The target is an HPt domain-containing protein from Polaribacter, possibly just one domain of it. The site is a mostly helical surface, with a hydrophobic patch bordered by serines and acidic side chains.

Target sequence: MQIENILTSEVVDLTSLKSFFSSDKDSLIQLVTVYLSDTKPRLALLKKSMDNVNYEEVRSICHFLKSSLGLMGVSCLEEITSLEKRAQNLDPEPIINERLQPITKVLDESIVEYQRILDQLQAL

Starting binder, a 90-residue minibinder: GNEEVLQEIARVFRRIFRAAGDAEAFRRAVRGSREELLEIVRERLREELRREVVRLFREYFHRIRRGGHEEAIRLAFHLFAEVVFEMEKN

In silico complex, binder last:
Amino acid sequence: MQIENILTSEVVDLTSLKSFFSSDKDSLIQLVTVYLSDTKPRLALLKKSMDNVNYEEVRSICHFLKSSLGLMGVSCLEEITSLEKRAQNLDPEPIINERLQPITKVLDESIVEYQRILDQLQAL
Amino acid sequence: GNEEVLQEIARVFRRIFRAAGDAEAFRRAVRGSREELLEIVRERLREELRREVVRLFREYFHRIRRGGHEEAIRLAFHLFAEVVFEMEKN
């Protein structure tokens, strides 16, 4: 299986990774590895905030993930940007929770997809 | 021109990545030069040079990855993600 076939997804937009790294398996493996290792624990913290919102933590996580979500083609950049602003403004907890729901779902799905991609890249 | 912009980006990358052997030194180098780098990318980098910037980053990323410092690798990923984020703005 070629890298081009592995970099196929209906879940994440691989345009940037394909454009920049299409023949660079080792870099792709490392980029996906970092994305997974950074995002999994932060997703767990976002899910924990749904029980009792930690505003600064939500703001900080949204800020932290913004550029990596862009690079990795994870389709919640607008939602993450909006949530960062709402957390900074101390919007009511129900509003924060409502916005967290779709974001955590998209992040969960991206993690599953990038794990598949990583497994396939490592099998080459 | 285009050569001057690429050379300035290369200079900033060299300054940052000179510290790649020590994760704490690398963190300080990124903090100290991050805004200068993003400003050059935002204000002066033309679209036709984007692939050259990526190629330059790949050279340094290979060096950091070989060094084995997990935190330095993570910092380099995030610096690159920020650079790409700026390149994709219009």

Every structure and binding outcome here comes from computation rather than experiment.

The binder starts out using helices 4 and 5. Its Phe77 lies against target Leu31, Val34, Ser68, Leu71 and Met72, and its Phe80 against target Phe20, Phe21 and Leu71. Each trial makes substitutions in the running best binder, and they carry forward only if predicted binding improves.

Trial 1 is L49E/F77Y. Binder Leu49 has no stable target contact, while Phe77 sits in the hydrophobic patch. Predicted binding is flat against the running best. Tyr77 hydrogen bonds to target Ser68 and reaches Tyr35 but loses Leu71 and Met72, plausibly an even trade.

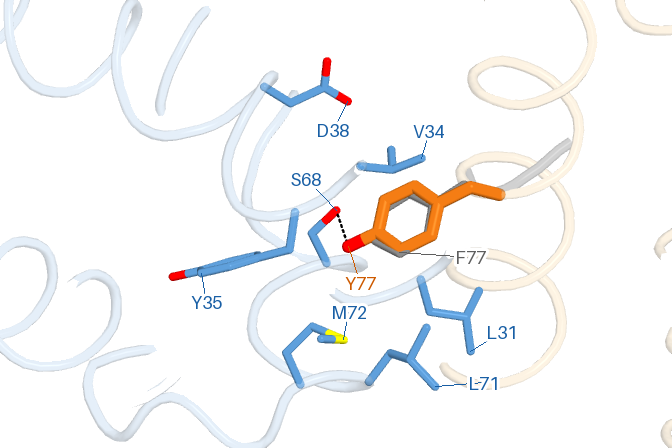
F77Y near target Leu31, Tyr35 and Ser68, with the old side chain gray, the new one orange and target residues blue. Only one of the repeated predictions is pictured each time, with dashes for its possible hydrogen bonds; the text goes by what most predictions agree on, which may be fewer bonds.

Trial 2, R58Q/H62V, replaces two partners of target Asp24, with Arg58 also touching target Phe21. The model expects unaltered binding. Gln58 bonds to the backbone of target Phe20, and binder Arg65 takes over the Asp24 salt bridge, which may compensate.

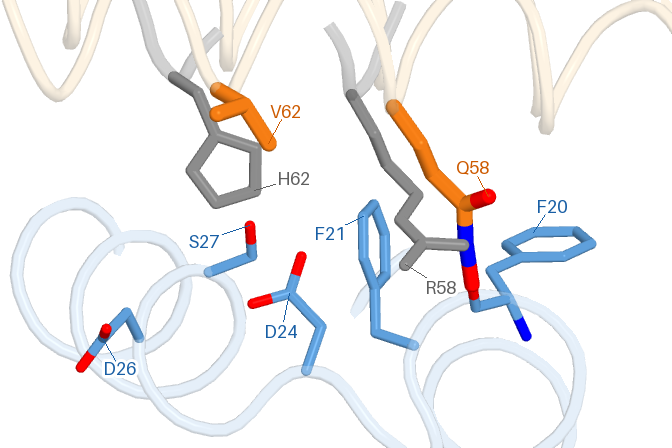
R58Q/H62V near target Phe20, Phe21 and Asp24.

Trial 3 is R74V/F77I/F85N. Besides Phe77, it replaces Arg74, which bonds to target Ser37 and Asp38, and Phe85, which rests on target Lys66, Ser67 and Leu77. Predicted affinity stays as is. Val74 and Ile77 both touch target Val34, and Asn85 keeps Ser67. The contacts don't explain why the losses cost so little.

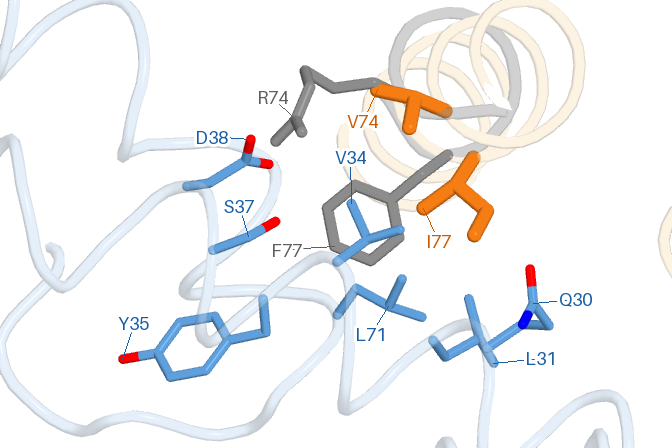
R74V/F77I near target Leu31, Val34 and Asp38.

Trial 4 is H78T/V84I. His78 hydrogen bonds to target Asp38 and leans on Phe64, while Val84 touches target Phe20 and Leu71. In silico, this looks like a downgrade. Ile84 keeps both partners, but the short Thr78 loses the bond and only grazes the target, making it the likelier cause.

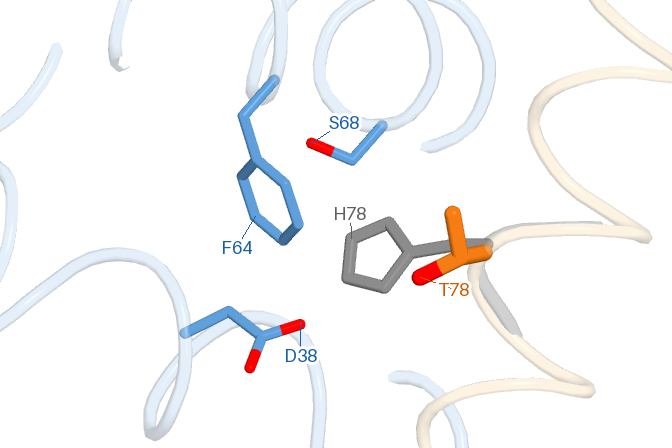
H78T near target Asp38 and Phe64.

Trial 5 is F61L/M87I. Phe61 covers target Ser27, Gln30 and Leu31, and Met87 has no lasting contact. The variant is predicted to bind worse than the running best. Neither new residue holds a contact, so the lost aromatic packing probably outweighs a new bond from binder His62 to target Ser27.

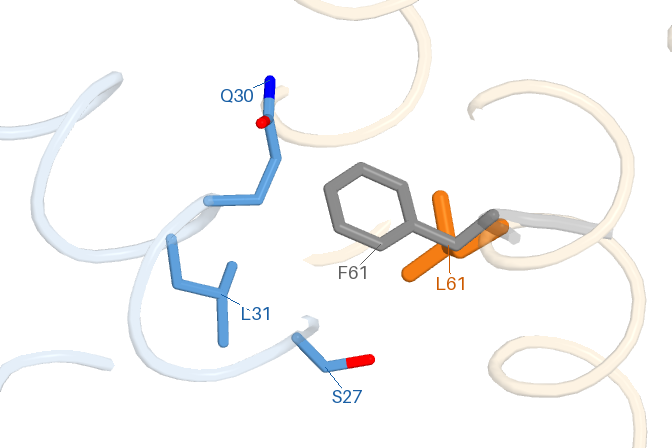
F61L near target Ser27, Gln30 and Leu31.

Trial 6, S33V/F77Y/N90Q, changes Phe77 in the patch and two positions off the interface. Predicted binding goes down. Tyr77 bonds to target Ser68 and loses Leu71 and Met72, this time without reaching Tyr35. That difference could matter, as could indirect effects of the other substitutions.

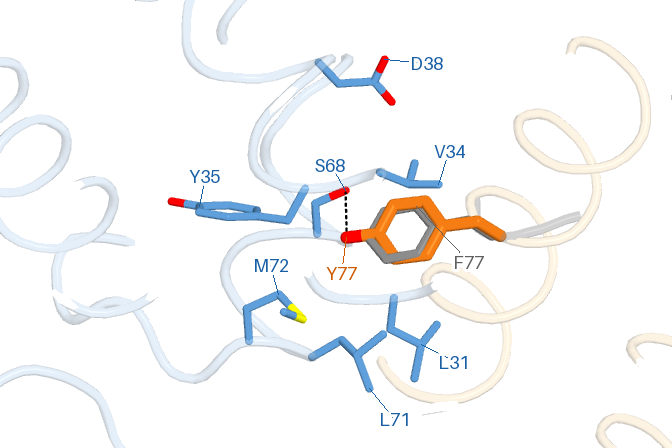
F77Y near target Val34, Ser68 and Leu71.

Trial 7 is R51Q/A81G/E88R. Arg51 grazes target Ser19, Ala81 nestles against target Ser67 and Leu71, and Glu88 bonds to target Ser16. The model expects diminished binding. Gln51 and Arg88 bond to target Ser19 and the Gly70 backbone respectively, but Gly81 makes little contact and binder Arg58 loses its salt bridge. Glycine may cost both packing and helix stability, though it isn't tested alone.

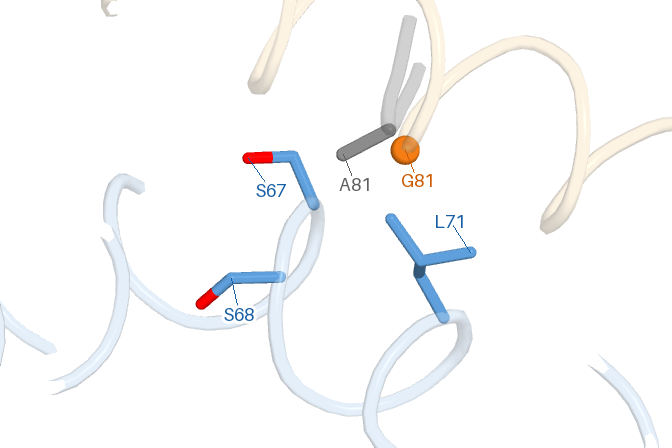
A81G near target Ser67, Ser68 and Leu71.

Trial 8 is R65F/H78K/F85E. Arg65 pairs with target Asp26, His78 with Asp38, and Phe85 covers target Lys66, Ser67 and Leu77. Predicted affinity weakens sharply. The model cannot place this binder reliably, so there are no contacts from which to assign blame.

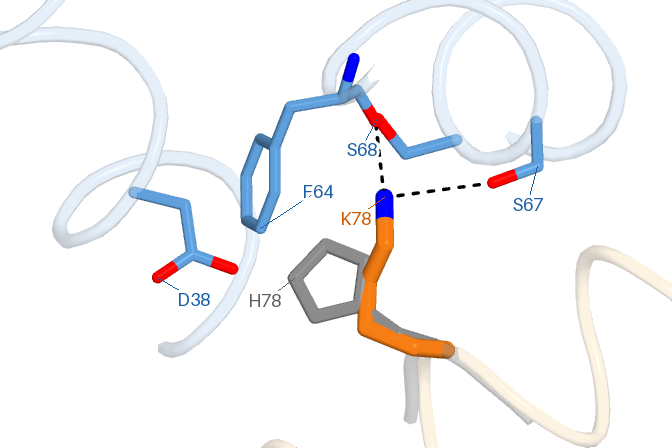
H78K with target Asp38, Phe64 and Ser67.

Trial 9, F77W/E88Y, changes the patch residue and the partner of target Ser16. Computationally, it looks like a wash. Trp77 keeps only target Leu31 and Val34, and binder His78 loses its Asp38 bond. New packing of Tyr88 against target Phe20 may offset this.

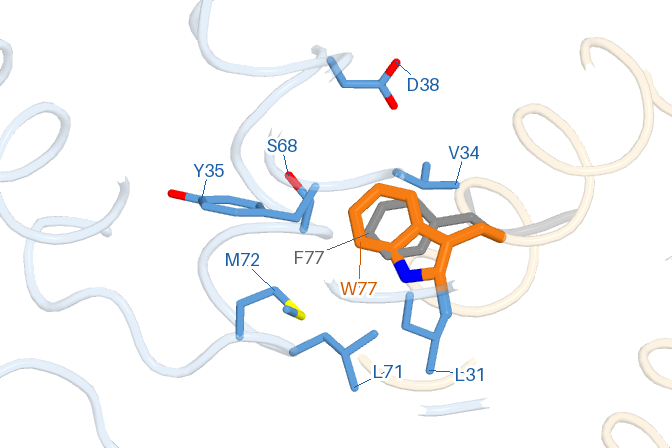
F77W near target Leu31, Val34 and Leu71.

Trial 10, F77H/E88K, replaces the same two residues. The variant is modelled as neither better nor worse. His77 touches target Gln30, Leu31 and Val34, while Lys88 bonds to target Ser16 and the Gly70 backbone. Position 77 seems fairly tolerant, perhaps because every replacement keeps Leu31 and Val34 covered.

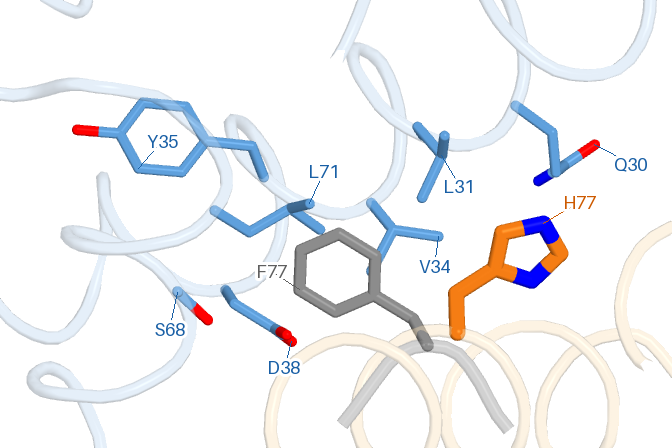
F77H near target Gln30, Leu31 and Val34.

Trial 11 is R18Q/R51Q/H62S. Arg18 has no stable contact, Arg51 grazes target Ser19, and His62 bonds to target Asp24. Predicted binding goes up, making this the running best. Gln51 hydrogen bonds to Ser19, while Gln18 and Ser62 hold no contacts. The new bond may help, but it also forms in trial 7, and no substitution is isolated here.

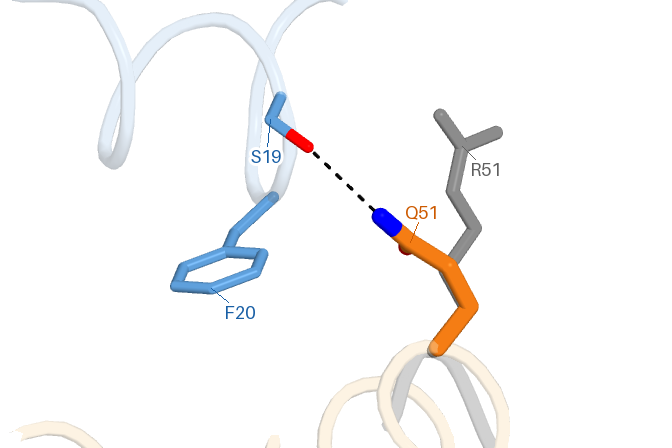
R51Q near target Ser19 and Phe20.

Trial 12, on this new background, is V30A/F77Y. Binder Val30 lies off the interface in helix 2, and Phe77 still fills the patch. The model expects weaker binding. Tyr77 gains target Tyr35 but loses Met72, and binder Gln51 loses its Ser19 bond. The smaller Ala30 might disturb the binder's own packing.

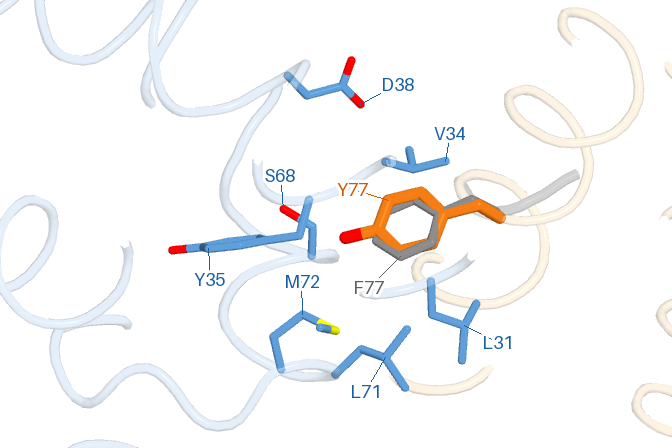
F77Y near target Tyr35, Leu71 and Met72.

Trial 13 is F77Y/E82D/E88R. Alongside Phe77, it replaces Glu82, which brushes target Ser67, and Glu88, bonded to target Ser16. Computed affinity is left as is. Asp82 bonds to Ser67, and Arg88 keeps Ser16 while adding the target Gly70 backbone. These gains may balance Tyr77 losing target Leu71 and Met72.

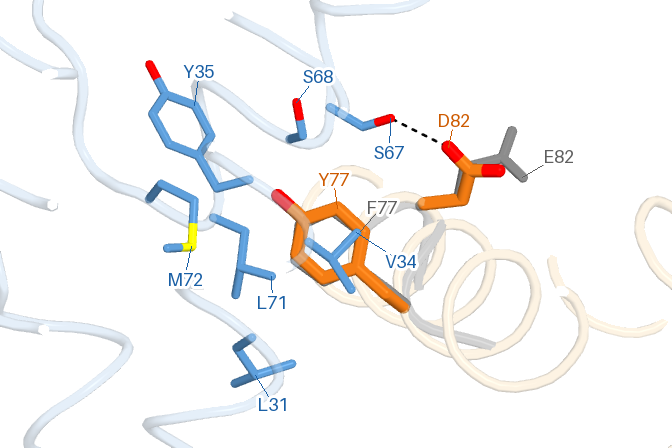
F77Y/E82D near target Tyr35, Ser67 and Ser68.

Trial 14, V30A/F77Y/E88R, changes the noncontacting Val30, the patch residue and the partner of target Ser16. In silico, it is a downgrade. Tyr77 bonds to target Ser68 and Arg88 behaves as in trial 13, but binder Arg58 loses its salt bridge to target Asp24. Both V30A variants fare worse, which casts suspicion on that substitution without proving it responsible.

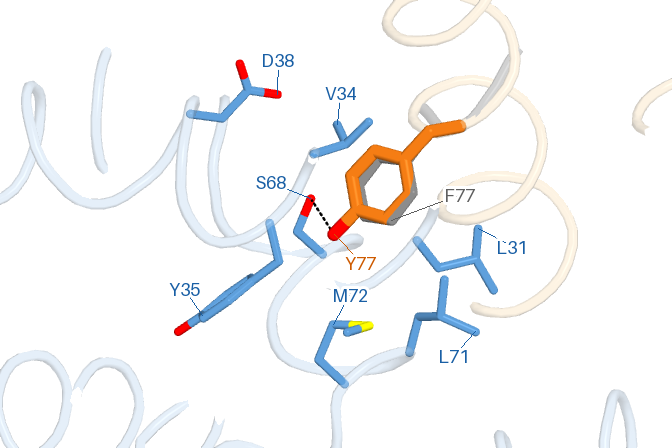
F77Y near target Leu31, Ser68 and Leu71.

Trial 15 is R50Y/F77Y. Arg50, in helix 4, has no lasting target contact, and Phe77 has its usual partners. The variant is predicted to bind far better and becomes the running best. Tyr77 bonds to target Ser68 and keeps Leu31, Val34 and Met72, while Tyr50 stays off the target.

The binder also changes pose. Helix 4 gives up contacts with target Ser19, Phe20 and Phe21, and helix 1 moves in: binder Leu6 and Gln7 meet Phe20, and Gln7 bonds to Ser19. Since no earlier F77Y variant improves, Tyr50 may favor this arrangement indirectly, alone or together with Tyr77.

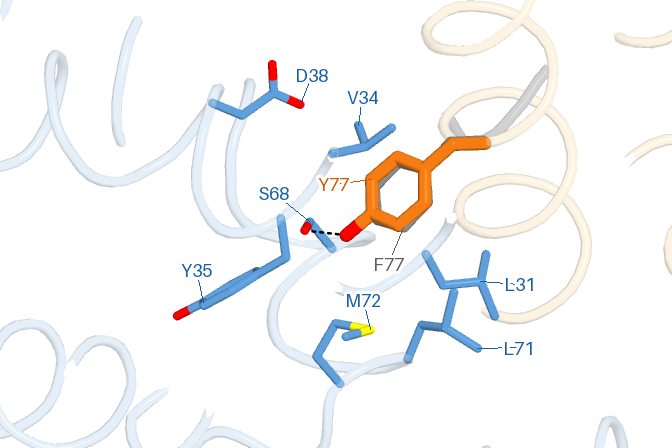
F77Y near target Val34, Ser68 and Met72.

Trial 16 is E3N/F17T, both in helix 1. Glu3 skims target Ser19 and Phe20, while Phe17 now lies against target Phe21, Ser27, Gln30 and Leu31. Predicted affinity weakens. Asn3 holds no contact, and Thr17 keeps only Ser27, with a hydrogen bond. Binder Arg74 and Tyr77 also lose polar links. A small polar side chain probably cannot replace the ring's broad packing.

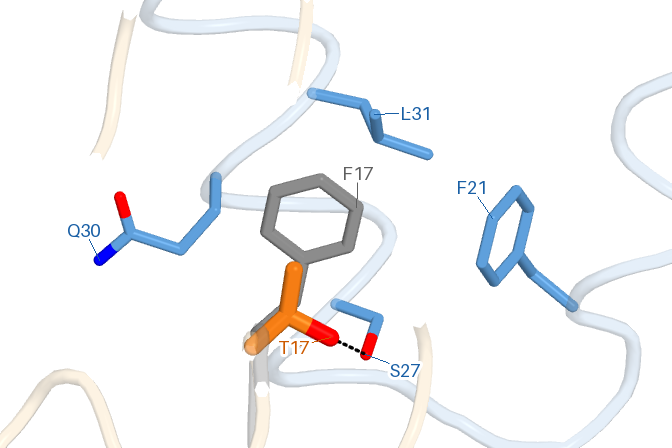
F17T near target Phe21, Ser27, Gln30 and Leu31.

Trial 17 is A20N/R74Y. Binder Ala20 touches target Gln30, and Arg74 touches target Val34 and forms a salt bridge with Asp38, close to Arg42. The calculation shows a large downgrade. Asn20 loses its contact, Tyr74 keeps Val34 but trades the salt bridge for a hydrogen bond, and binder Arg14 and Phe17 each lose a contact. Lost charge pairing, a loosened helix 1, or both could be responsible.

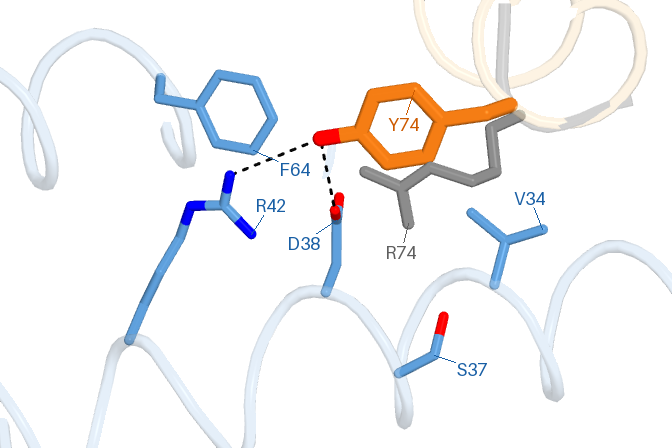
R74Y near target Val34, Asp38 and Arg42.

The overall best is the trial 15 design, carrying R18Q/R50Y/R51Q/H62S/F77Y. It is predicted to bind far better than the start, with a confidently modelled interface.

Final sequence: GNEEVLQEIARVFRRIFQAAGDAEAFRRAVRGSREELLEIVRERLREELYQEVVRLFREYFSRIRRGGHEEAIRLAYHLFAEVVFEMEKN

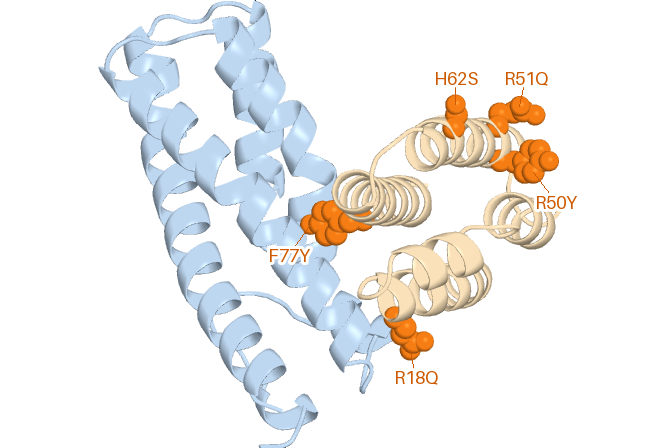
The final complex, with the target pale blue, the binder pale orange and side chains that differ from the start as orange spheres.

The predictions favor a binder that covers this target's hydrophobic patch with helices 1 and 5. Aromatics at binder positions 17, 77 and 80 cover target Phe20, Phe21, Leu31, Val34 and Leu71, supported by the nonpolar binder residues Leu6, Ala10, Ala81 and Val84. Around the edge, the favored design pairs binder Arg74 and His78 with target Asp38, and hydrogen bonds binder Gln7, Arg14, Gln18 and Tyr77 to target Ser19, the Phe20 backbone, Asp24 and Ser68, respectively. Binder Tyr50 and Val30 are worth keeping despite their lack of target contacts.

The predictions disfavor variants that shrink Phe17 (or Phe61 in the starting pose), put threonine or lysine at 78 or glycine at 81, or combine Asn20 with Tyr74, although each warning rests on grouped substitutions. Extra hydrogen bonds do not reliably improve predicted binding, especially when packing is lost along the way.